Reshaping a nanobody against a bacterial NIPSNAP domain-containing protein

The target is a bacterial NIPSNAP domain-containing protein, possibly just one domain of it. The site spans several helices and neighbouring loops.

Target sequence: MRDMSPLRERYLGDSLPIRLGGLAANLRRIRSFAVHESGGEAVVSLIEECKYFIEWTASEAPIDTAAQLVDLQVQLARWQHNWARIWSDPIGRQRLAEHSLAWSDRVLGLSGLLPSQDLQGNRPQTT

Starting nanobody: EVQLVESGGGVVQPGGSLRLSCVASRIPLIVLDVAWYRQTPGNQRDWLATIDYGGSTTYADSVKGRFTVSRDNAKNTVYLQMNSLRPEDTALYYCRDGVFGYWGQGTLVTVSS

Predicted starting complex, target first:
């Protein structure tokens, strides 16, 4: 079992937007590895890391964001529980990659790191 | 959506040094992996070095020991320090966002006497 304390300390040292950006980036990395049959060990490791990121962050997020992070946590857990079946099936790998991409985009949107017409409320931020 | 801009290219003599910059807009570089590539006319882009979001670096054998990738998160910039330059290092140099897949426009490095 790996000691996750150094990763946790580094992760929690970032602001909430940056932490969510890192989660979105890892979900994109999952998609990138999942399109290759040889990427399975990397995907397993990244899924585990994403679950830790959510565990460490969700209680600090606004309630609507936290709810979506919980939905993502459930999806990650389902992938882990069904891993052998999903990974042995090319369609399963493709669906995992597609869902991970969609979750990446959704989490990136929740982070507020990118300007978006749909995500800009009454007070757009420019920096 | 992610926009990358390289700069710092120019003409340098063999044995010289040059530092390239890659500035990201919109997404902070701290969440990205960044890779440097180079391309000569008529050839594919060759991977040179990668720095991941955690700061770990990897290098192609052809540049290991001579090139160093680093980043400055306050300036949202990744650097490629190129030392002991050789004529075969002449190329168009690109940075690429290894997470979302966007490329910069490239900056030209010419190593000649």
């Amino acid at each position: 079992m790996r000691d996750m304390s150094p990763l946790r300390e580094r992760y929690l040292g970032d602001s909430l937007p940056i932490r969510l950006g890192g989660l979105a980036a890892n979900l994109r990395r999952i998609r990138s590895f999942a399109v290759h049959e040889s990427g399975g060990e990397a995907v397993v490791s990244l899924i585990e890391e994403c679950k830790y990121f959510i565990e460490w962050t969700a209680s600090e997020a606004p309630i609507d964001t936290a709810a979506q992070l919980v939905d993502l946590q459930v999806q990650l857990a389902r992938w882990q529980h069904n891993w052998a079946r999903i990974w042995s099936d090319p369609i399963g790998r493709q669906r995992l990659a597609e869902h991970s991409l969609a979750w990446s985009d959704r989490v990136l949107g929740l982070s507020g790191l990118l300007p978006s017409q749909d995500l800009q409320g009454n007070r757009p931020q420019t920096t | 959506e992610v926009q990358l801009v390289e700069s710092g290219g120019g003409v340098v003599q063999p044995g010289g040094s040059l530092r390239l910059s890659c500035v990201a807009s919109r997404i902070p570089l701290i969440v990205l992996d960044v890779a440097w590539y180079r391309q000569t006319p008529g050839n594919q882009r060759d991977w040179l070095a990668t720095i991941d979001y955690g700061g770990s670096t990897t290098y192609a054998d052809s540049v290991k020991g001579r090139f160093t990738v680093s980043r400055d998160n306050a300036k949202n910039t990744v650097y490629l320090q190129m030392n002991s330059l050789r004529p075969e290092d002449t190329a168009l140099y690109y940075c690429r966002d290894g997470v979302f897949g966007y490329w910069g426009q490239g900056t030209l490095v010419t190593v000649s006497s």

Numbering is sequential along each chain, and residues are the binder's unless marked as the target's. The nanobody initially engages mainly through its three loops, CDR1, CDR2 and CDR3. Each mutant is built from, and compared with, the best so far, called the working design. Every structure and binding verdict here comes from computation, not measurement.

1. Q: How would you describe the impact of Y53I+G54Y on binding? A: Strongly positive, by prediction. In CDR2, Tyr53 rests against target Arg29, whereas Ile53 only grazes it. Neither Gly54 nor Tyr54 holds a lasting contact, so the contacts leave the gain unexplained. This becomes the working design.

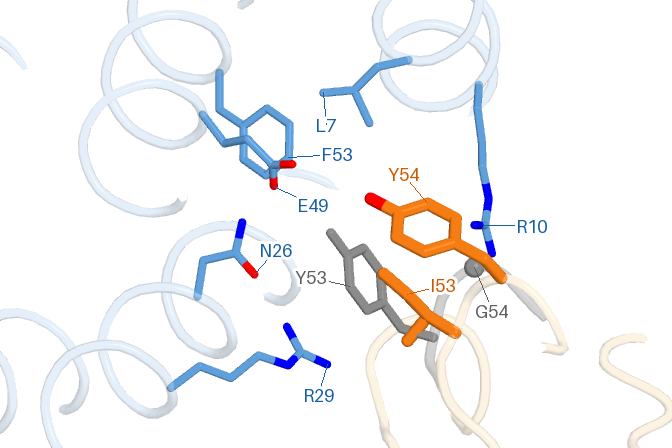
Y53I+G54Y near target Arg29 and Glu49, with old side chains gray, new ones orange and target residues blue. Dashes in these pictures mark polar contacts in a single prediction; the text follows the consensus of the predictions, so the two can differ.

2. Q: Does Y54W+F100N improve binding? A: No, a large predicted regression. CDR3's Phe100 lies against target Ala24, Ala25, Arg28 and Leu108, a largely nonpolar surface that small, polar asparagine probably covers poorly. The mutant cannot be placed reliably.

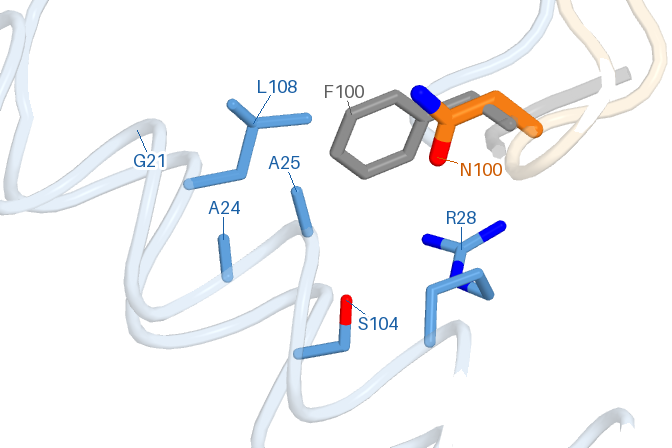
F100N overlaid on the earlier complex, near target Ala24, Arg28 and Leu108.

3. Q: Is R26P+Y54F an upgrade? A: No, a steep computed downgrade. CDR1's Arg26 leans on target Leu114 and Pro115. Proline removes that reach and restricts the backbone, while Phe54 lacks tyrosine's hydroxyl. Either could matter, as no dependable complex emerges.

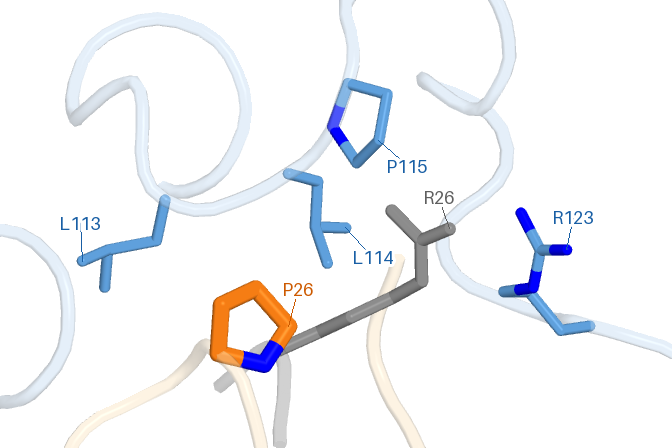
R26P overlaid on the earlier complex, near target Leu114 and Pro115.

4. Q: How does I30R+V31I+I53H affect binding? A: Positively, the prediction says. In CDR1, Ile30 only brushes target Arg10, but Arg30 forms a salt bridge with target Asp14. Ile31 keeps valine's contact with target Gly22, adding target Gly21 and a backbone hydrogen bond to target Arg29. His53 also hydrogen-bonds to that arginine and lies against it. Any of these may help, and all three substitutions enter the working design.

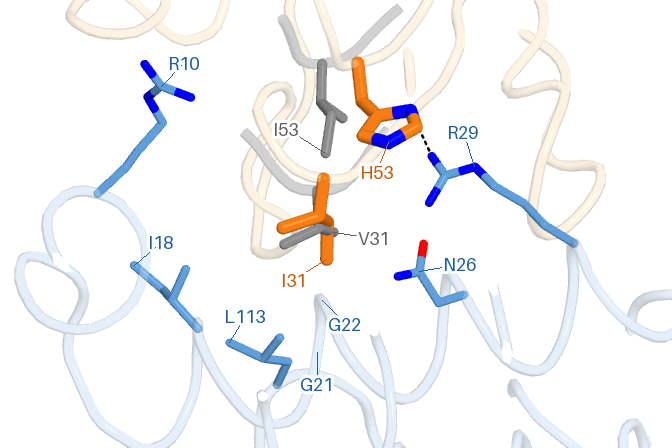
V31I+I53H beside target Gly21, Gly22 and Arg29.

5. Q: Does P28Y+H53T+G101D represent an improvement? A: No, a major modelled regression. CDR1's Tyr28 retains proline's contact with target Ile18 and adds target Leu113. However, the binder moves, and Thr53 trades histidine's hold on target Arg29 for a backbone hydrogen bond to target Arg10, possibly a poor exchange. CDR3 position 101 stays unengaged.

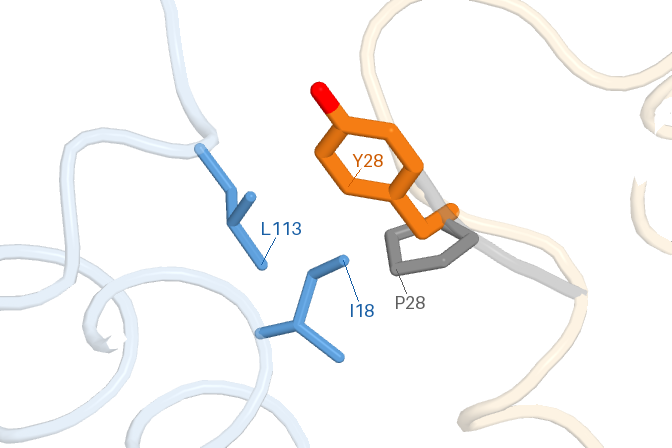
P28Y beside target Ile18 and Leu113.

6. Q: Is D33H+Y102L an upgrade? A: No, a large predicted downgrade. CDR1's Asp33 forms a salt bridge with target Arg29, which histidine, lacking negative charge, does not replace. CDR3's Leu102 preserves tyrosine's contact with target Leu114. Framework Glu1 gains target Pro115, but Phe100 loses target Arg28. The broken charge pair is a plausible cause.

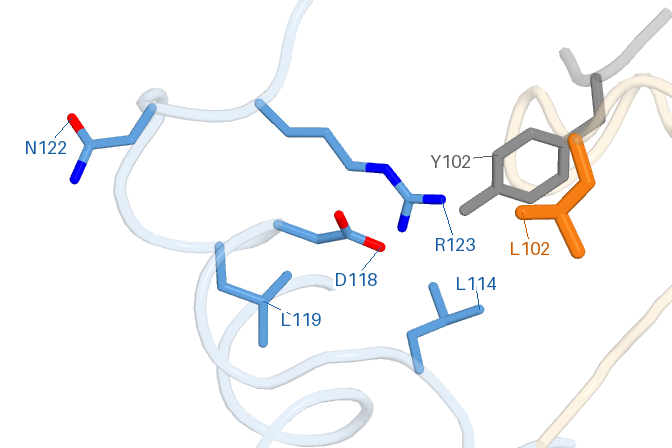
Y102L near target Leu114 and Arg123.

7. Q: What impact does Y54L+F100Y have? A: Negative, according to the model. Leu54 gives up tyrosine's faint contact with target Glu49. Tyr100 keeps target Arg28 and Leu108 but loses target Ala24 and Ala25, suggesting that an added hydroxyl fits poorly there.

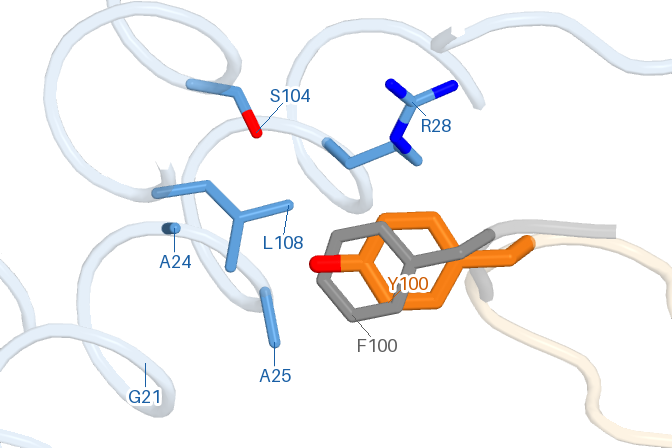
F100Y among target Ala24, Ala25, Arg28 and Leu108.

8. Q: Does R30Y+I31M+R96Q improve binding? A: No, a computed regression. Tyr30 trades the salt bridge to target Asp14 for contacts with target Ile18 and Gly22. Met31 swaps target Gly22 for target Ala25 and Leu113, and CDR3's Gln96 drops a marginal contact with the target's tail. As the binder repositions, Phe100 loses target Ala24 and Tyr102 loses target Leu114. The new packing apparently cannot compensate.

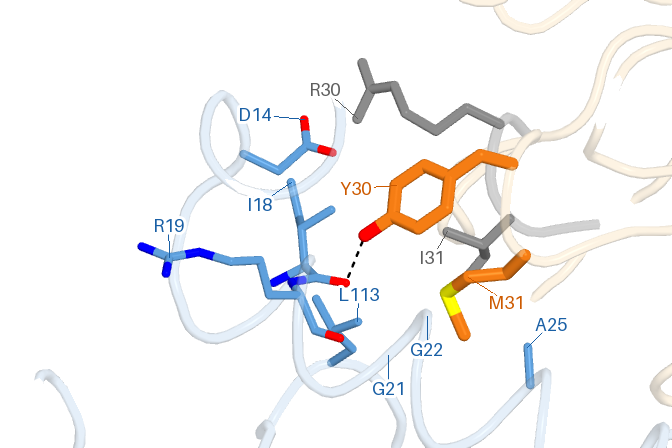
R30Y+I31M near target Asp14, Ile18 and Gly22.

9. Q: Is H53Y+G101D an upgrade? A: Yes, a predicted upgrade. Tyr53 gives up histidine's hydrogen bond to target Arg29 but still lies against it, and its longer side chain hydrogen-bonds to target Glu49. CDR3's Val99 also gains target Arg29. Asp101, like glycine, has no stable partner, so its share is unclear. Both substitutions join the working design.

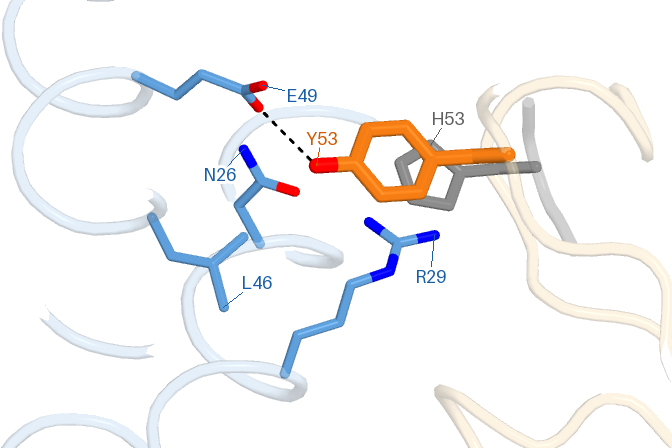
H53Y beside target Arg29 and Glu49.

10. Q: How would you describe the impact of L32Y+Y102H? A: Strongly negative, by prediction. CDR1 position 32 only skims target Arg29 with either side chain. Smaller, more polar His102 loses tyrosine's contact with target Leu114, which may be why the binder shifts.

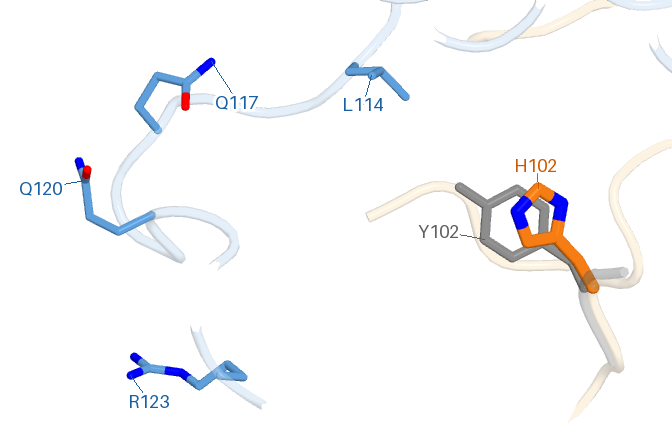
Y102H near target Leu114 and Gln117.

11. Q: Does I27Y+D97N+F100I represent an improvement? A: No, a large modelled regression. CDR1's Ile27 nestles against target Leu114, where tyrosine may be too bulky, and branched Ile100 lacks phenylalanine's flat face. CDR3's Asp97 has no regular partner to lose. The mutant's placement is too uncertain to separate these effects.

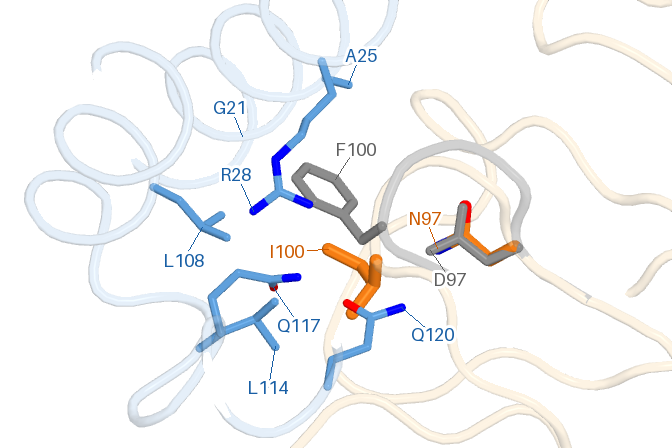
D97N+F100I overlaid on the earlier complex, near target Arg28, Leu108 and Leu114.

12. Q: Is D97L+F100Q an upgrade? A: No, a severe computed downgrade, without a trustworthy complex. Polar glutamine seems ill suited to Phe100's nonpolar seat, though replacing Asp97 could also disturb the loop's shape.

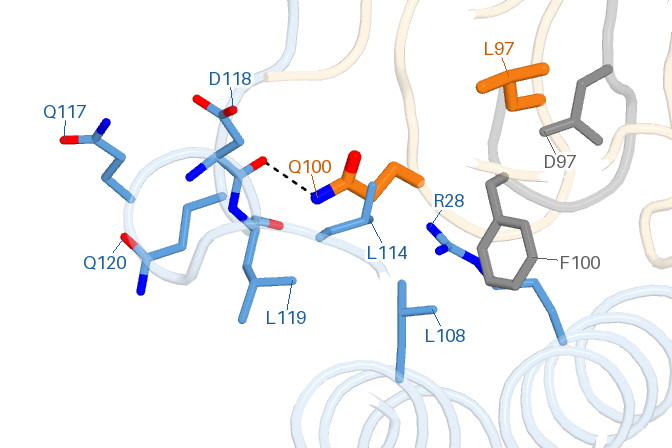
D97L+F100Q near target Arg28, Leu108 and Leu114.

13. Q: How does L32R+Y54F+V99W affect binding? A: Very negatively, the prediction says. Phe54 cannot make the hydrogen bond that Tyr54 now offers target Glu49. Tryptophan may crowd Val99's place against target Ala25, Arg28 and Arg29, and Arg32 may repel target Arg29. These remain guesses, since the mutant finds no convincing placement.

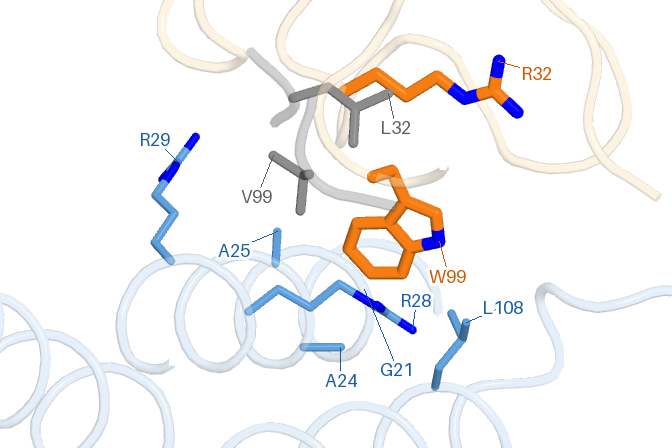
L32R+V99W near target Ala25, Arg28 and Arg29.

14. Q: Does Y54F+D101G improve binding? A: No, a predicted regression. Without its hydroxyl, the ring at 54 loses target Glu49, and Val99 slips off target Arg29. That Val99 contact arrives with Asp101 in mutant 9 and leaves with it here, hinting at indirect support for CDR3.

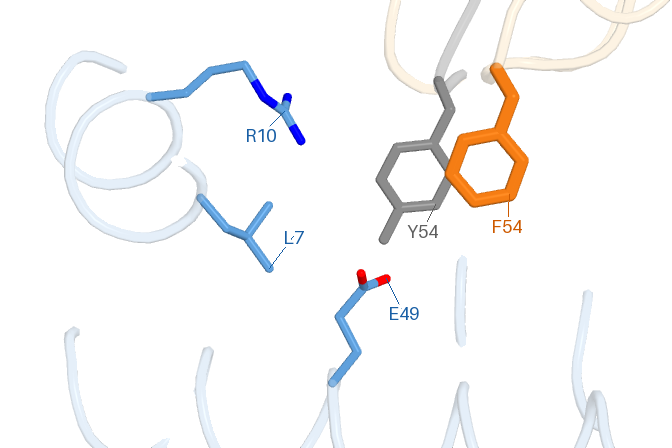
Y54F near target Arg10 and Glu49.

15. Q: Is P28A+Y102W an upgrade? A: No, a large modelled downgrade. Ala28 retains little of proline's contact with target Ile18. Trp102 leaves target Leu114 and merely grazes target Leu108. The binder moves, and framework Val2 and Ile27 also lose target Leu114, suggesting that this hydrophobic cluster depends on a close fit.

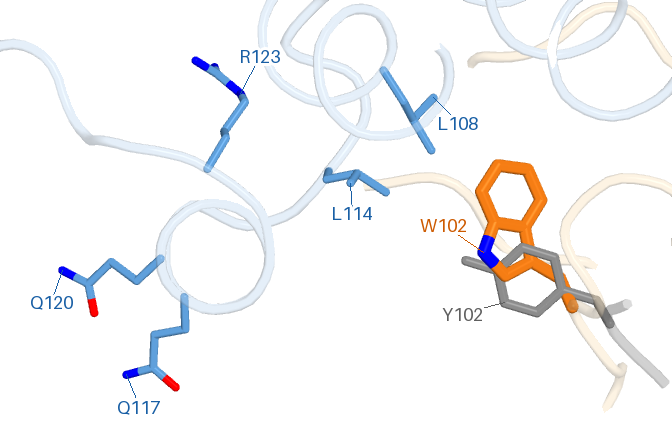
Y102W near target Leu108 and Leu114.

16. Q: What impact does Y53W+F100L have? A: Negative, by computation. The binder resettles, with Trp53 leaving target Arg29 and Glu49 for target Tyr11, Gly22 and Phe53. Tyr54 loses its hydrogen bond, Val99 loses target Arg29, and Leu100 makes only glancing contacts. Hydrophobicity alone seems insufficient at these positions.

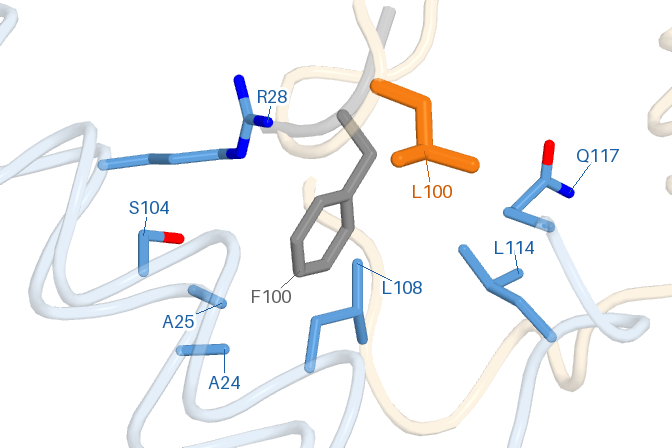
F100L near target Arg28, Leu108 and Leu114.

17. Q: Does R26M+F100I represent an improvement? A: No, a major predicted regression. Met26 loses arginine's hydrogen bond to the backbone of target Leu113 and only brushes target Ile18, while Ile100 disengages. In the altered orientation, Gly98 and Val99 find new partners, but Val2 and Ile27 lose target Leu114, and Ile31 loses target Gly21. Both replaced residues may help hold the binder in place.

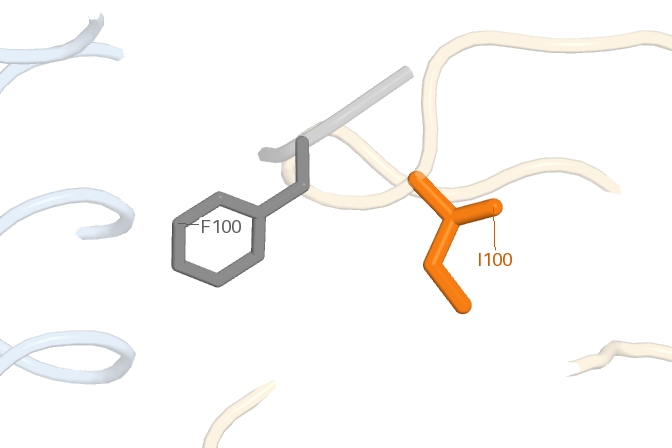
F100I with the earlier binder overlaid on the new pose, and no target residue near enough to draw.

18. Q: Is P28A+F100H an upgrade? A: No, a steep computed downgrade. Ala28 still meets target Ile18, but His100 keeps only target Arg28 among phenylalanine's partners. The binder shifts, costing Val2 and Val99 contacts. A smaller, polar ring appears to be a poor stand-in.

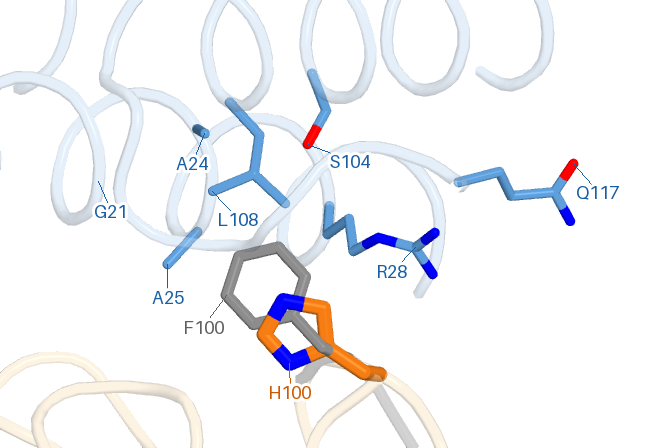
F100H near target Ala24, Arg28 and Leu108.

19. Q: How would you describe the impact of I27M+R30L? A: Negative, by prediction. Met27 keeps isoleucine's contact with target Leu114 and adds target Leu113, but uncharged Leu30 abandons target Asp14. As in mutant 8, the lost salt bridge probably outweighs extra packing.

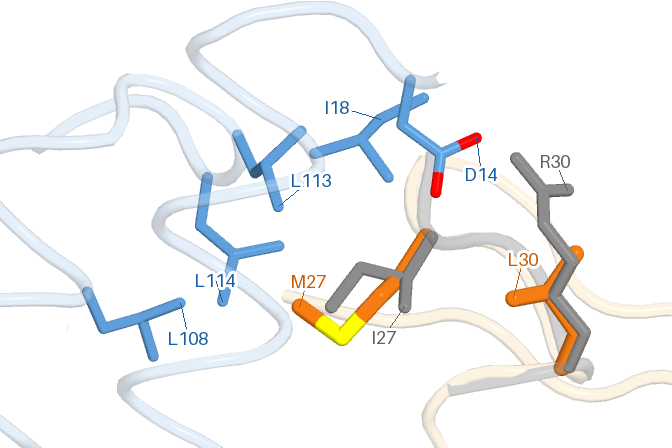
I27M+R30L near target Asp14, Leu113 and Leu114.

The best design overall is mutant 9, which carries I30R+V31I+G54Y+G101D relative to the start, with Tyr53 restored. Its interface is modelled confidently, and it is predicted to bind far better than the starting nanobody.

Final sequence: EVQLVESGGGVVQPGGSLRLSCVASRIPLRILDVAWYRQTPGNQRDWLATIDYYGSTTYADSVKGRFTVSRDNAKNTVYLQMNSLRPEDTALYYCRDGVFDYWGQGTLVTVSS

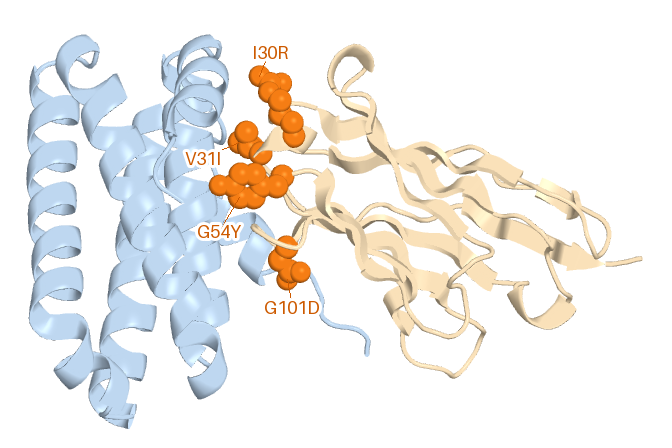
The final complex, with the target pale blue, the binder pale orange and side chains that differ from the start as orange spheres.

What does this target want? Every mutant combines substitutions, so individual preferences are inferences. The predictions favor a nonpolar aromatic ring, Phe100, against target Ala24, Ala25, Arg28 and Leu108, with compact Val99 alongside. They favor Val2, Ile27 and Tyr102 around target Leu114, Pro28 against target Ile18, and Ile31 over target Gly21 and Gly22.

Among polar contacts, they favor positive Arg30 opposite target Asp14, negative Asp33 opposite target Arg29, and Arg26 reaching the backbone of target Leu113. Tyrosines at 53 and 54 supply hydroxyls to target Glu49, and Asp101 may help indirectly.

The changes to avoid, by these predictions, are replacing Phe100 or Tyr102, even with other rings, removing the Tyr54 hydroxyl, and trading either salt bridge for extra nonpolar contact.